Substitutions in a nanobody designed against a DUF2188 domain protein

The target, a DUF2188 domain-containing protein from Bradyrhizobium sediminis: MSIRRDTWYVAFRHPNGLPEAYARASRTFATELEAKQFAAERLVDGCDDVTAGTLNPHQPKRIIGSSQLPRWLGIDK

The starting nanobody (VHH): QVQLQESGGGLVQAGGSLRLSCAASGSIEWATILTWYRQAPGKQREWVATMRTTGPPSYASSVEGRFTLSRDNAKNTVYLQMNSLKPEDTAVYYCNLRQVRGDYWGQGTQVTVSS

Predicted starting complex, target first:
């Protein structure tokens, strides 16, 4: 049983051409590392509009937009 | 750039085993998806198995239970252990690596299963 509080989220949209392409989805995680791993795999799968950020009570608050994701993930050249 | 090299193919009797390797070198990102495909003469390329950075590997129904993926992260190599081989497994096997900044293919390795 986990009593950990999820304090990170990743939101995304499935790639065009999939049956679910029009629905935005999200997952939450207890740690930044877990969120990074999930977000990176969404990018590799070709998901659109991948974003991430923090949920209460995490501090500092962070919002990572799609354009900042490569830098946040450390895959920015 | 990423370079992929498949190896481990060969001729084997039906019921035998082979282990294929896909060794990756170059600018490998930490999040990748590595997929094995195969193509027999006169047939379309067929998905075989996929190794993701997170989550369990997945397999085509035709090979599930007989083929197993594993990984050696220190060597940037993914292995496909092929057991209980059948003549219908005869094909050129290709590895594909997808990462955020690229989609790469190896040259293929021939697997021939004789009856």

The site is the target's helical stretch from Gln37 to Asp45, together with loop residues Ile75 to Lys77. The nanobody's CDR1 spans both parts, CDR2 meets the helix, and CDR3 reaches from the helix's end to the loop. Numbering is sequential along each chain, with no antibody scheme.

All structures are models, and the binding effects are predicted from them rather than measured. Each candidate is compared with the parent sequence, the best design up to that point. Residues are the binder's unless marked as the target's.

With the starting design as the baseline, R52K, T54G and R98L sharply lower predicted affinity. The candidate has no reliable pose. In the parent, Arg52 forms a salt bridge with target Asp45, Thr54 hydrogen-bonds to target Glu41, and Arg98 rests on target Val44. Lysine keeps the charge but has less reach, and glycine has no hydroxyl, so several anchors may weaken at once.

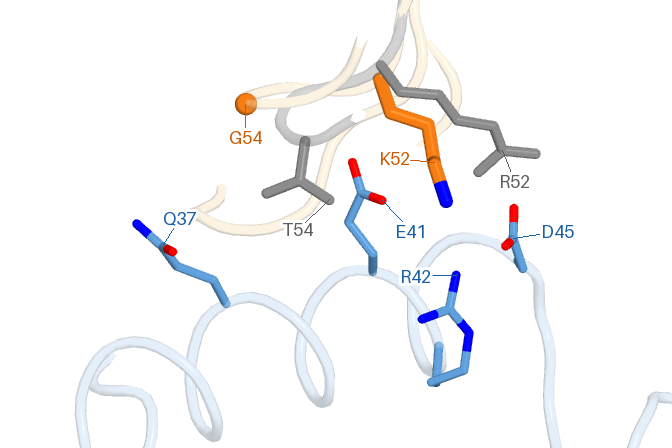
R52K and T54G overlaid on the parent pose near target Gln37, Glu41, Arg42 and Asp45, with old side chains gray, new ones orange and target residues blue. Only one of the repeated predictions is pictured each time, with dashes for its possible hydrogen bonds; the discussion ignores those that don't recur across predictions.

Due to A31V and T53V, the modelled interaction is reinforced. In CDR1, Ala31 touches only target Ala40, whereas Val31 also reaches target Gln37 and Glu41. In CDR2, Val53 keeps the backbone hydrogen bond to target Glu41 and shifts its packing to target Gln37. Ile33 and Arg52 also gain contact with target Glu41, suggesting a snugger fit along the helix. Both substitutions enter the parent sequence.

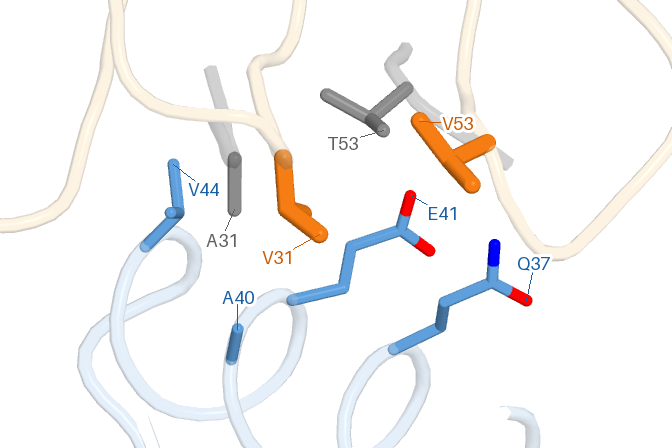
A31V and T53V beside target Gln37, Ala40, Glu41 and Val44.

Following T54L and R101K, the complex is predicted to be less stable. Leu54 touches target Gln37 and Phe38 but cannot make threonine's side-chain hydrogen bond to target Glu41. Lys101 still bonds to the target loop's backbone, without arginine's packing on target Ile75 and Asp76. CDR1 loses contacts too, and the parent stays.

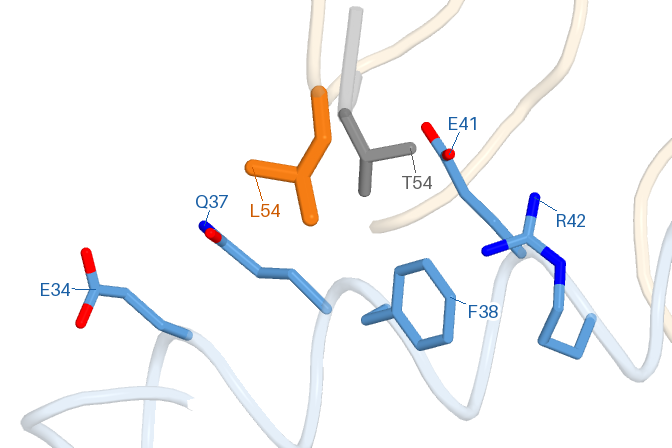
T54L beside target Gln37, Phe38 and Glu41.

In this model, G55A and V100I appear to leave the binder better at binding the target. Neither glycine nor alanine at 55 makes steady contact. Ile100 meets target Leu43 and Ile75 as valine does, and its extra carbon may fill this hydrophobic patch better, although Val31 loses touch with target Gln37. The pair is carried forward.

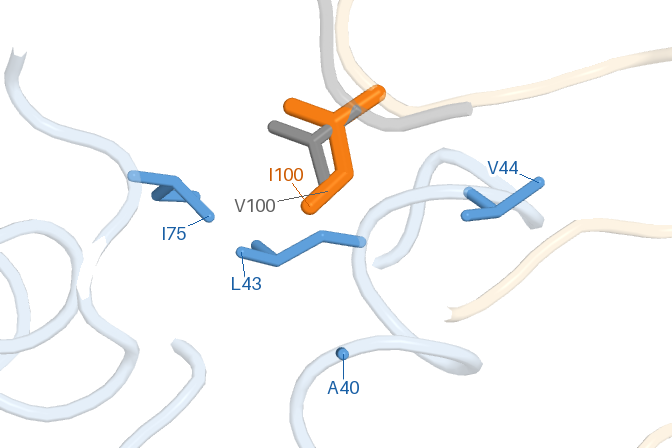
V100I beside target Ala40, Leu43, Val44 and Ile75.

As a variant of the parent sequence, the candidate with W30S and V53I is predicted to bind about equally well. Ser30 gives up tryptophan's packing on target Lys36 and Gln37. Ile53 keeps the backbone bond to target Glu41 but leaves target Gln37, which Val31 regains. The large ring seems dispensable here, and the parent is retained.

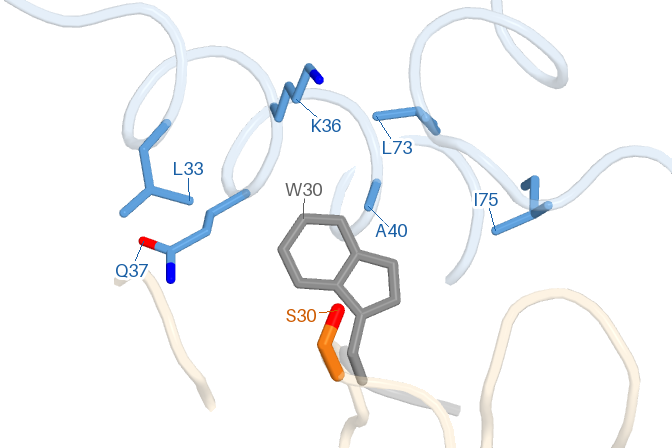
W30S near target Lys36, Gln37 and Leu73.

The combination of I33R and I100V seems to hurt modelled binding badly. No dependable pose emerges. Valine at 100 is tolerated in earlier parents, so suspicion falls on Arg33, which puts a long, charged side chain where isoleucine lies against target Glu41 and Val44.

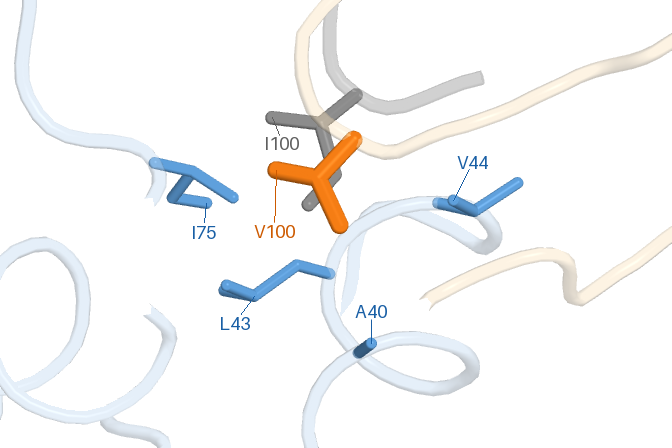
I100V beside target Leu43, Val44 and Ile75.

Relative to the parent sequence, R98D, I100L and R101Y greatly lower predicted affinity. The model cannot place this binder with confidence. Arg98 only grazes target Val44 and Asp45, but aspartate there could repel the latter. The other substitutions reshape the side chain on target Leu43 and Ile75 and remove the arginine bonded to the target loop's backbone.

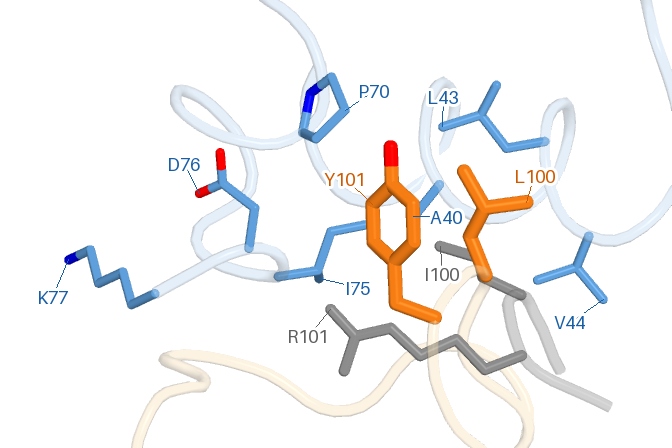
I100L and R101Y near target Leu43, Ile75, Asp76 and Lys77.

With W30S, T32S and V53I, the computed interaction is essentially undisturbed. Positions 30 and 53 again lose their packing while Val31 picks up target Gln37. The added T32S involves no steady target contact before or after, which fits its lack of apparent effect. The parent stays.

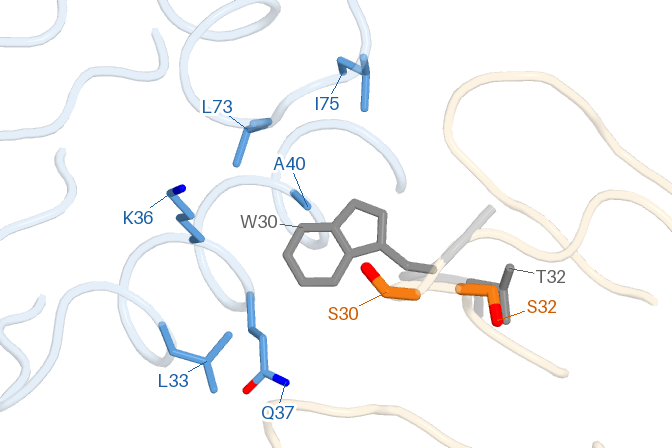
W30S and T32S near target Lys36, Gln37 and Ala40.

Following T54I, R98F and I100N, the predicted complex is far less stable. The binder adopts a different pose. Ile54 loses both of threonine's hydrogen bonds to target Glu41 and lies against target Leu33, Lys36, Gln37 and Leu73. Phe98 only brushes target Val44, and polar Asn100 trades packing on target Leu43 and Ile75 for a backbone bond to target Val44. Both ends of the original interface are thus disrupted.

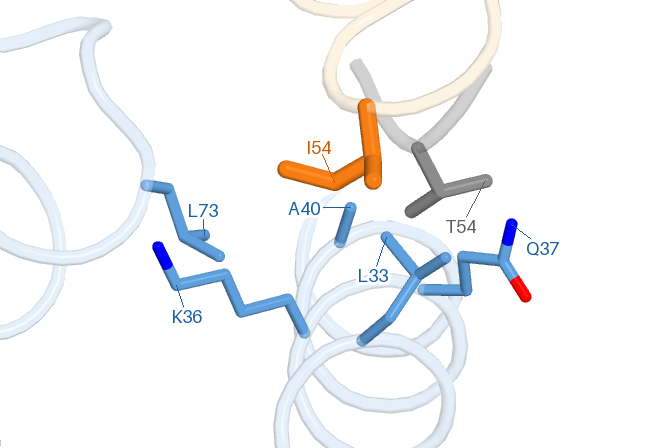
T54I near target Leu33, Lys36, Gln37 and Leu73, with the parent binder overlaid on the candidate's pose.

In the model, W30P, L34W and I100Y appear to make the binder better at engaging the target. Tyr100 keeps isoleucine's contacts with target Leu43 and Ile75 and extends to target Pro70, so the ring plausibly covers more hydrophobic surface. Pro30 gives up tryptophan's packing and just grazes target Ile75, while Val31 regains target Gln37. Position 34 makes no steady contact either way. The individual contributions are unresolved, and all three join the parent sequence.

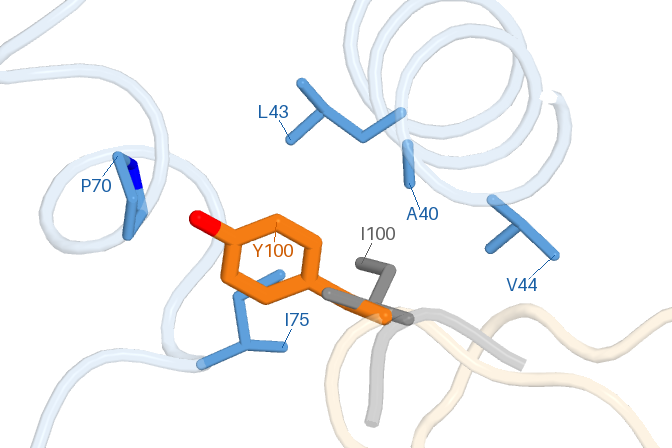
I100Y beside target Leu43, Pro70 and Ile75.

The variant carrying R98G, Y100L and R101S is a weaker predicted binder than its parent. Gly98 loses arginine's hydrogen bond to the backbone of target Val44 and most of its packing. Leu100 touches target Leu43, Val44 and Ile75 but misses target Pro70, and Ser101 loses the bond to target Ile75. These smaller side chains probably loosen the hold of CDR3.

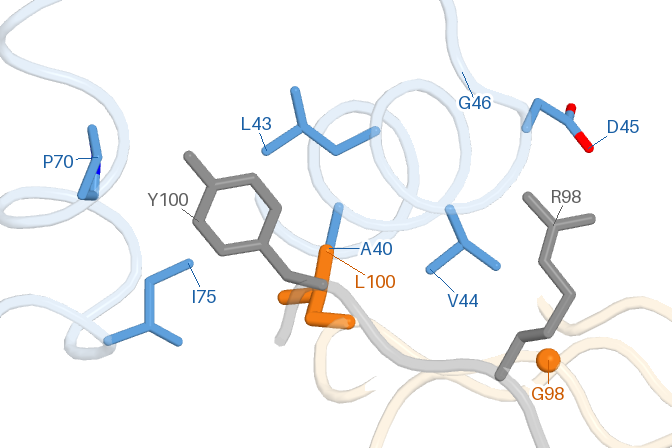
Y100L and R98G near target Leu43, Val44, Pro70 and Ile75.

Taken together, E29D, Y100F and R101E seem neutral for predicted binding. Asp29, like glutamate, barely reaches target Ile75. Phe100 keeps all three of tyrosine's packing partners, suggesting that the ring matters more than the hydroxyl. Glu101 drops arginine's bond to the backbone of target Ile75 at no evident net cost. The parent is kept.

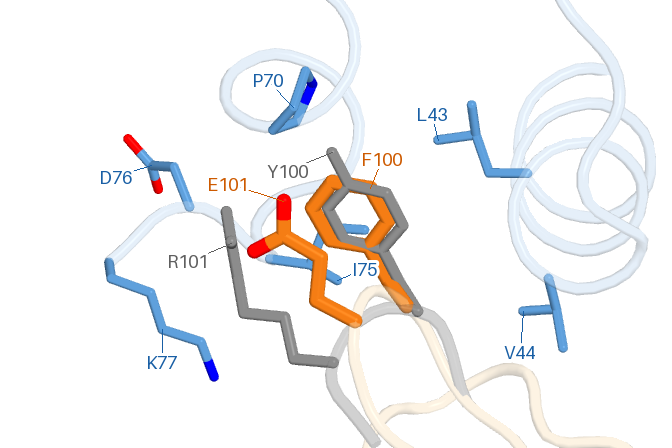
Y100F and R101E near target Leu43, Pro70, Ile75 and Lys77.

Against the parent baseline, I33F and R98L steeply lower computed affinity. The pose becomes uncertain. Both parent residues lie on target Val44, where phenylalanine may be too bulky and a leucine side chain cannot supply arginine's hydrogen bond.

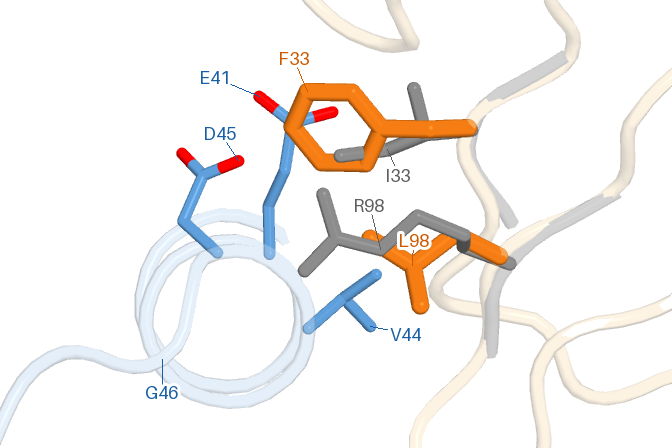
I33F and R98L overlaid on the parent pose near target Glu41, Val44 and Asp45.

Due to P30T, R52V and R101T, the predicted interaction is severely undermined. No convincing pose is found. Positions 30 and 101 have tolerated other residues, which points toward Val52: it cannot form the salt bridges that Arg52 makes with target Glu41 and Asp45 in this parent.

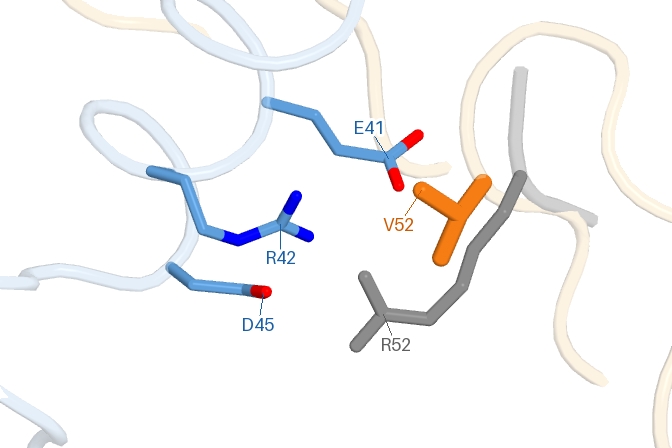
R52V overlaid on the parent pose near target Glu41, Arg42 and Asp45.

After R52Y, V53N and T54S, the complex is expected to be much less stable. Its geometry is unresolved. These three CDR2 positions all bond to target Glu41 in the parent. Tyrosine removes the positive charge, asparagine makes the contact with target Gln37 polar, and serine keeps a hydroxyl but lacks threonine's methyl for packing.

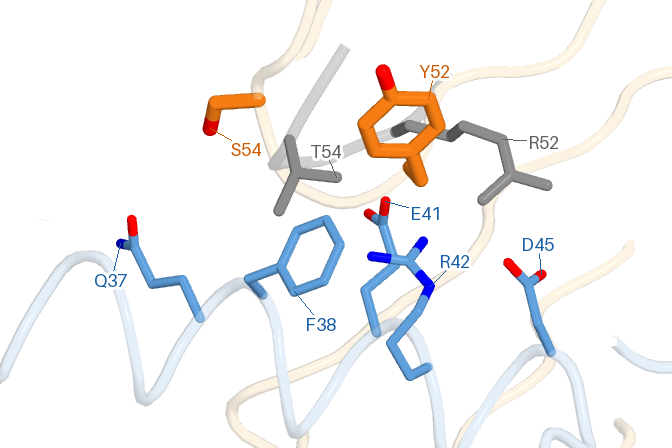
R52Y and T54S overlaid on the parent pose near target Phe38, Glu41 and Asp45.

In this model, T54F and Q99V appear to leave the binder much worse at binding the target. It finds no trustworthy pose. Gln99 only skims target Val44, while Thr54 fits against target Gln37, Phe38 and Glu41. Phenylalanine may crowd that spot, and its ring cannot replace the hydroxyl's bond to the glutamate.

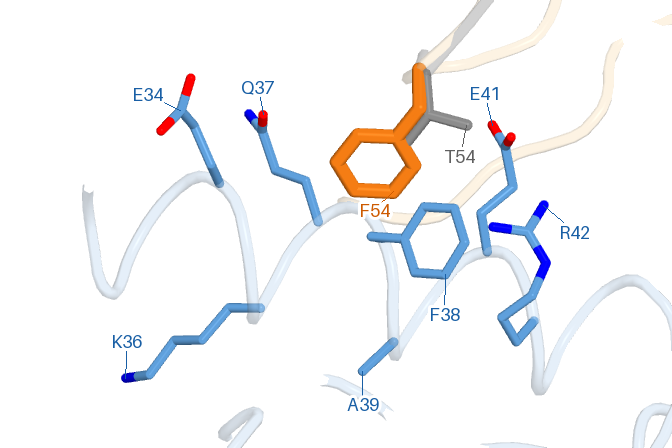
T54F overlaid on the parent pose near target Gln37, Phe38 and Glu41.

As a variant of the parent sequence, the candidate with I33S and V53T is a far weaker predicted binder. It lacks a reliable pose. Threonine at 53 is compatible with the starting pose, so the likelier cause is Ser33, too small and polar to replace isoleucine against target Glu41 and Val44.

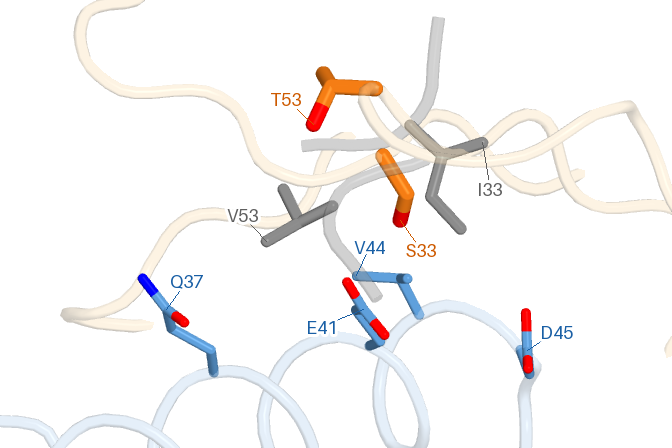
I33S and V53T near target Gln37, Glu41 and Val44.

The set R52N, Q99M and R101A seems to hurt predicted binding heavily. The model settles on no clear pose. Short, neutral Asn52 cannot make the salt bridges to target Glu41 and Asp45. That probably outweighs altering the slight contact of Gln99 with target Val44 or losing the bond from Arg101 to target Ile75.

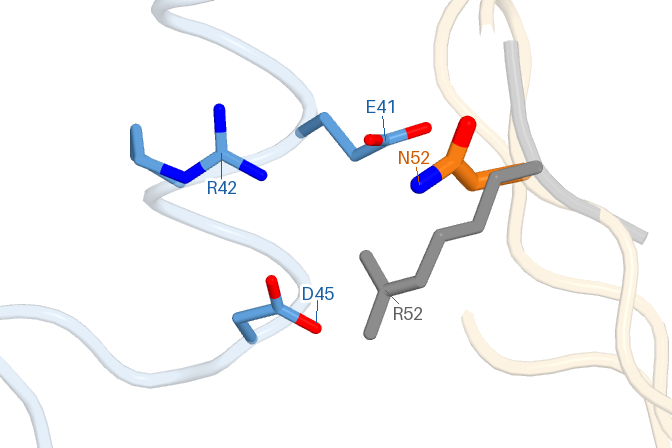
R52N overlaid on the parent pose near target Glu41, Arg42 and Asp45.

The best design carries W30P, A31V, L34W, T53V, G55A and V100Y, the last by way of isoleucine. It is predicted to bind far better than the start, with moderate confidence in the modelled interface.

Its sequence: QVQLQESGGGLVQAGGSLRLSCAASGSIEPVTIWTWYRQAPGKQREWVATMRVTAPPSYASSVEGRFTLSRDNAKNTVYLQMNSLKPEDTAVYYCNLRQYRGDYWGQGTQVTVSS

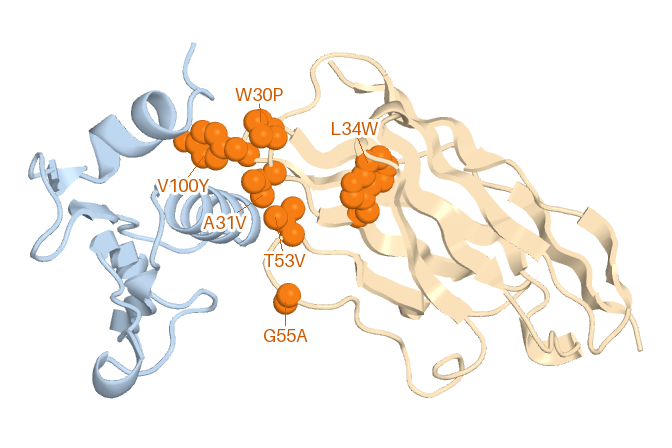
The whole final complex, with the target pale blue, the binder pale orange and side chains that differ from the start as orange spheres.

For this target, the predictions favor polar anchors on the helix's acidic residues, surrounded by close hydrophobic packing. Arg52 pairs with target Glu41 and Asp45 despite the nearby positive charge of target Arg42, and Thr54 offers target Glu41 both side-chain and backbone hydrogen bonds. Medium aliphatic side chains suit the helix face: valine at 31, isoleucine at 33, and valine or isoleucine at 53. In CDR3, the models favor arginine at 98 against target Val44, and tyrosine or phenylalanine at 100 across target Leu43, Pro70 and Ile75.

Positions 29, 30, 32 and 101 look more forgiving. The predictions argue against replacing Ile33, Arg52, Thr54 or Arg98, even with lysine at 52 or serine at 54, since every candidate that does so fares worse. Each of those candidates carries several substitutions, so these preferences are inferred from recurring patterns.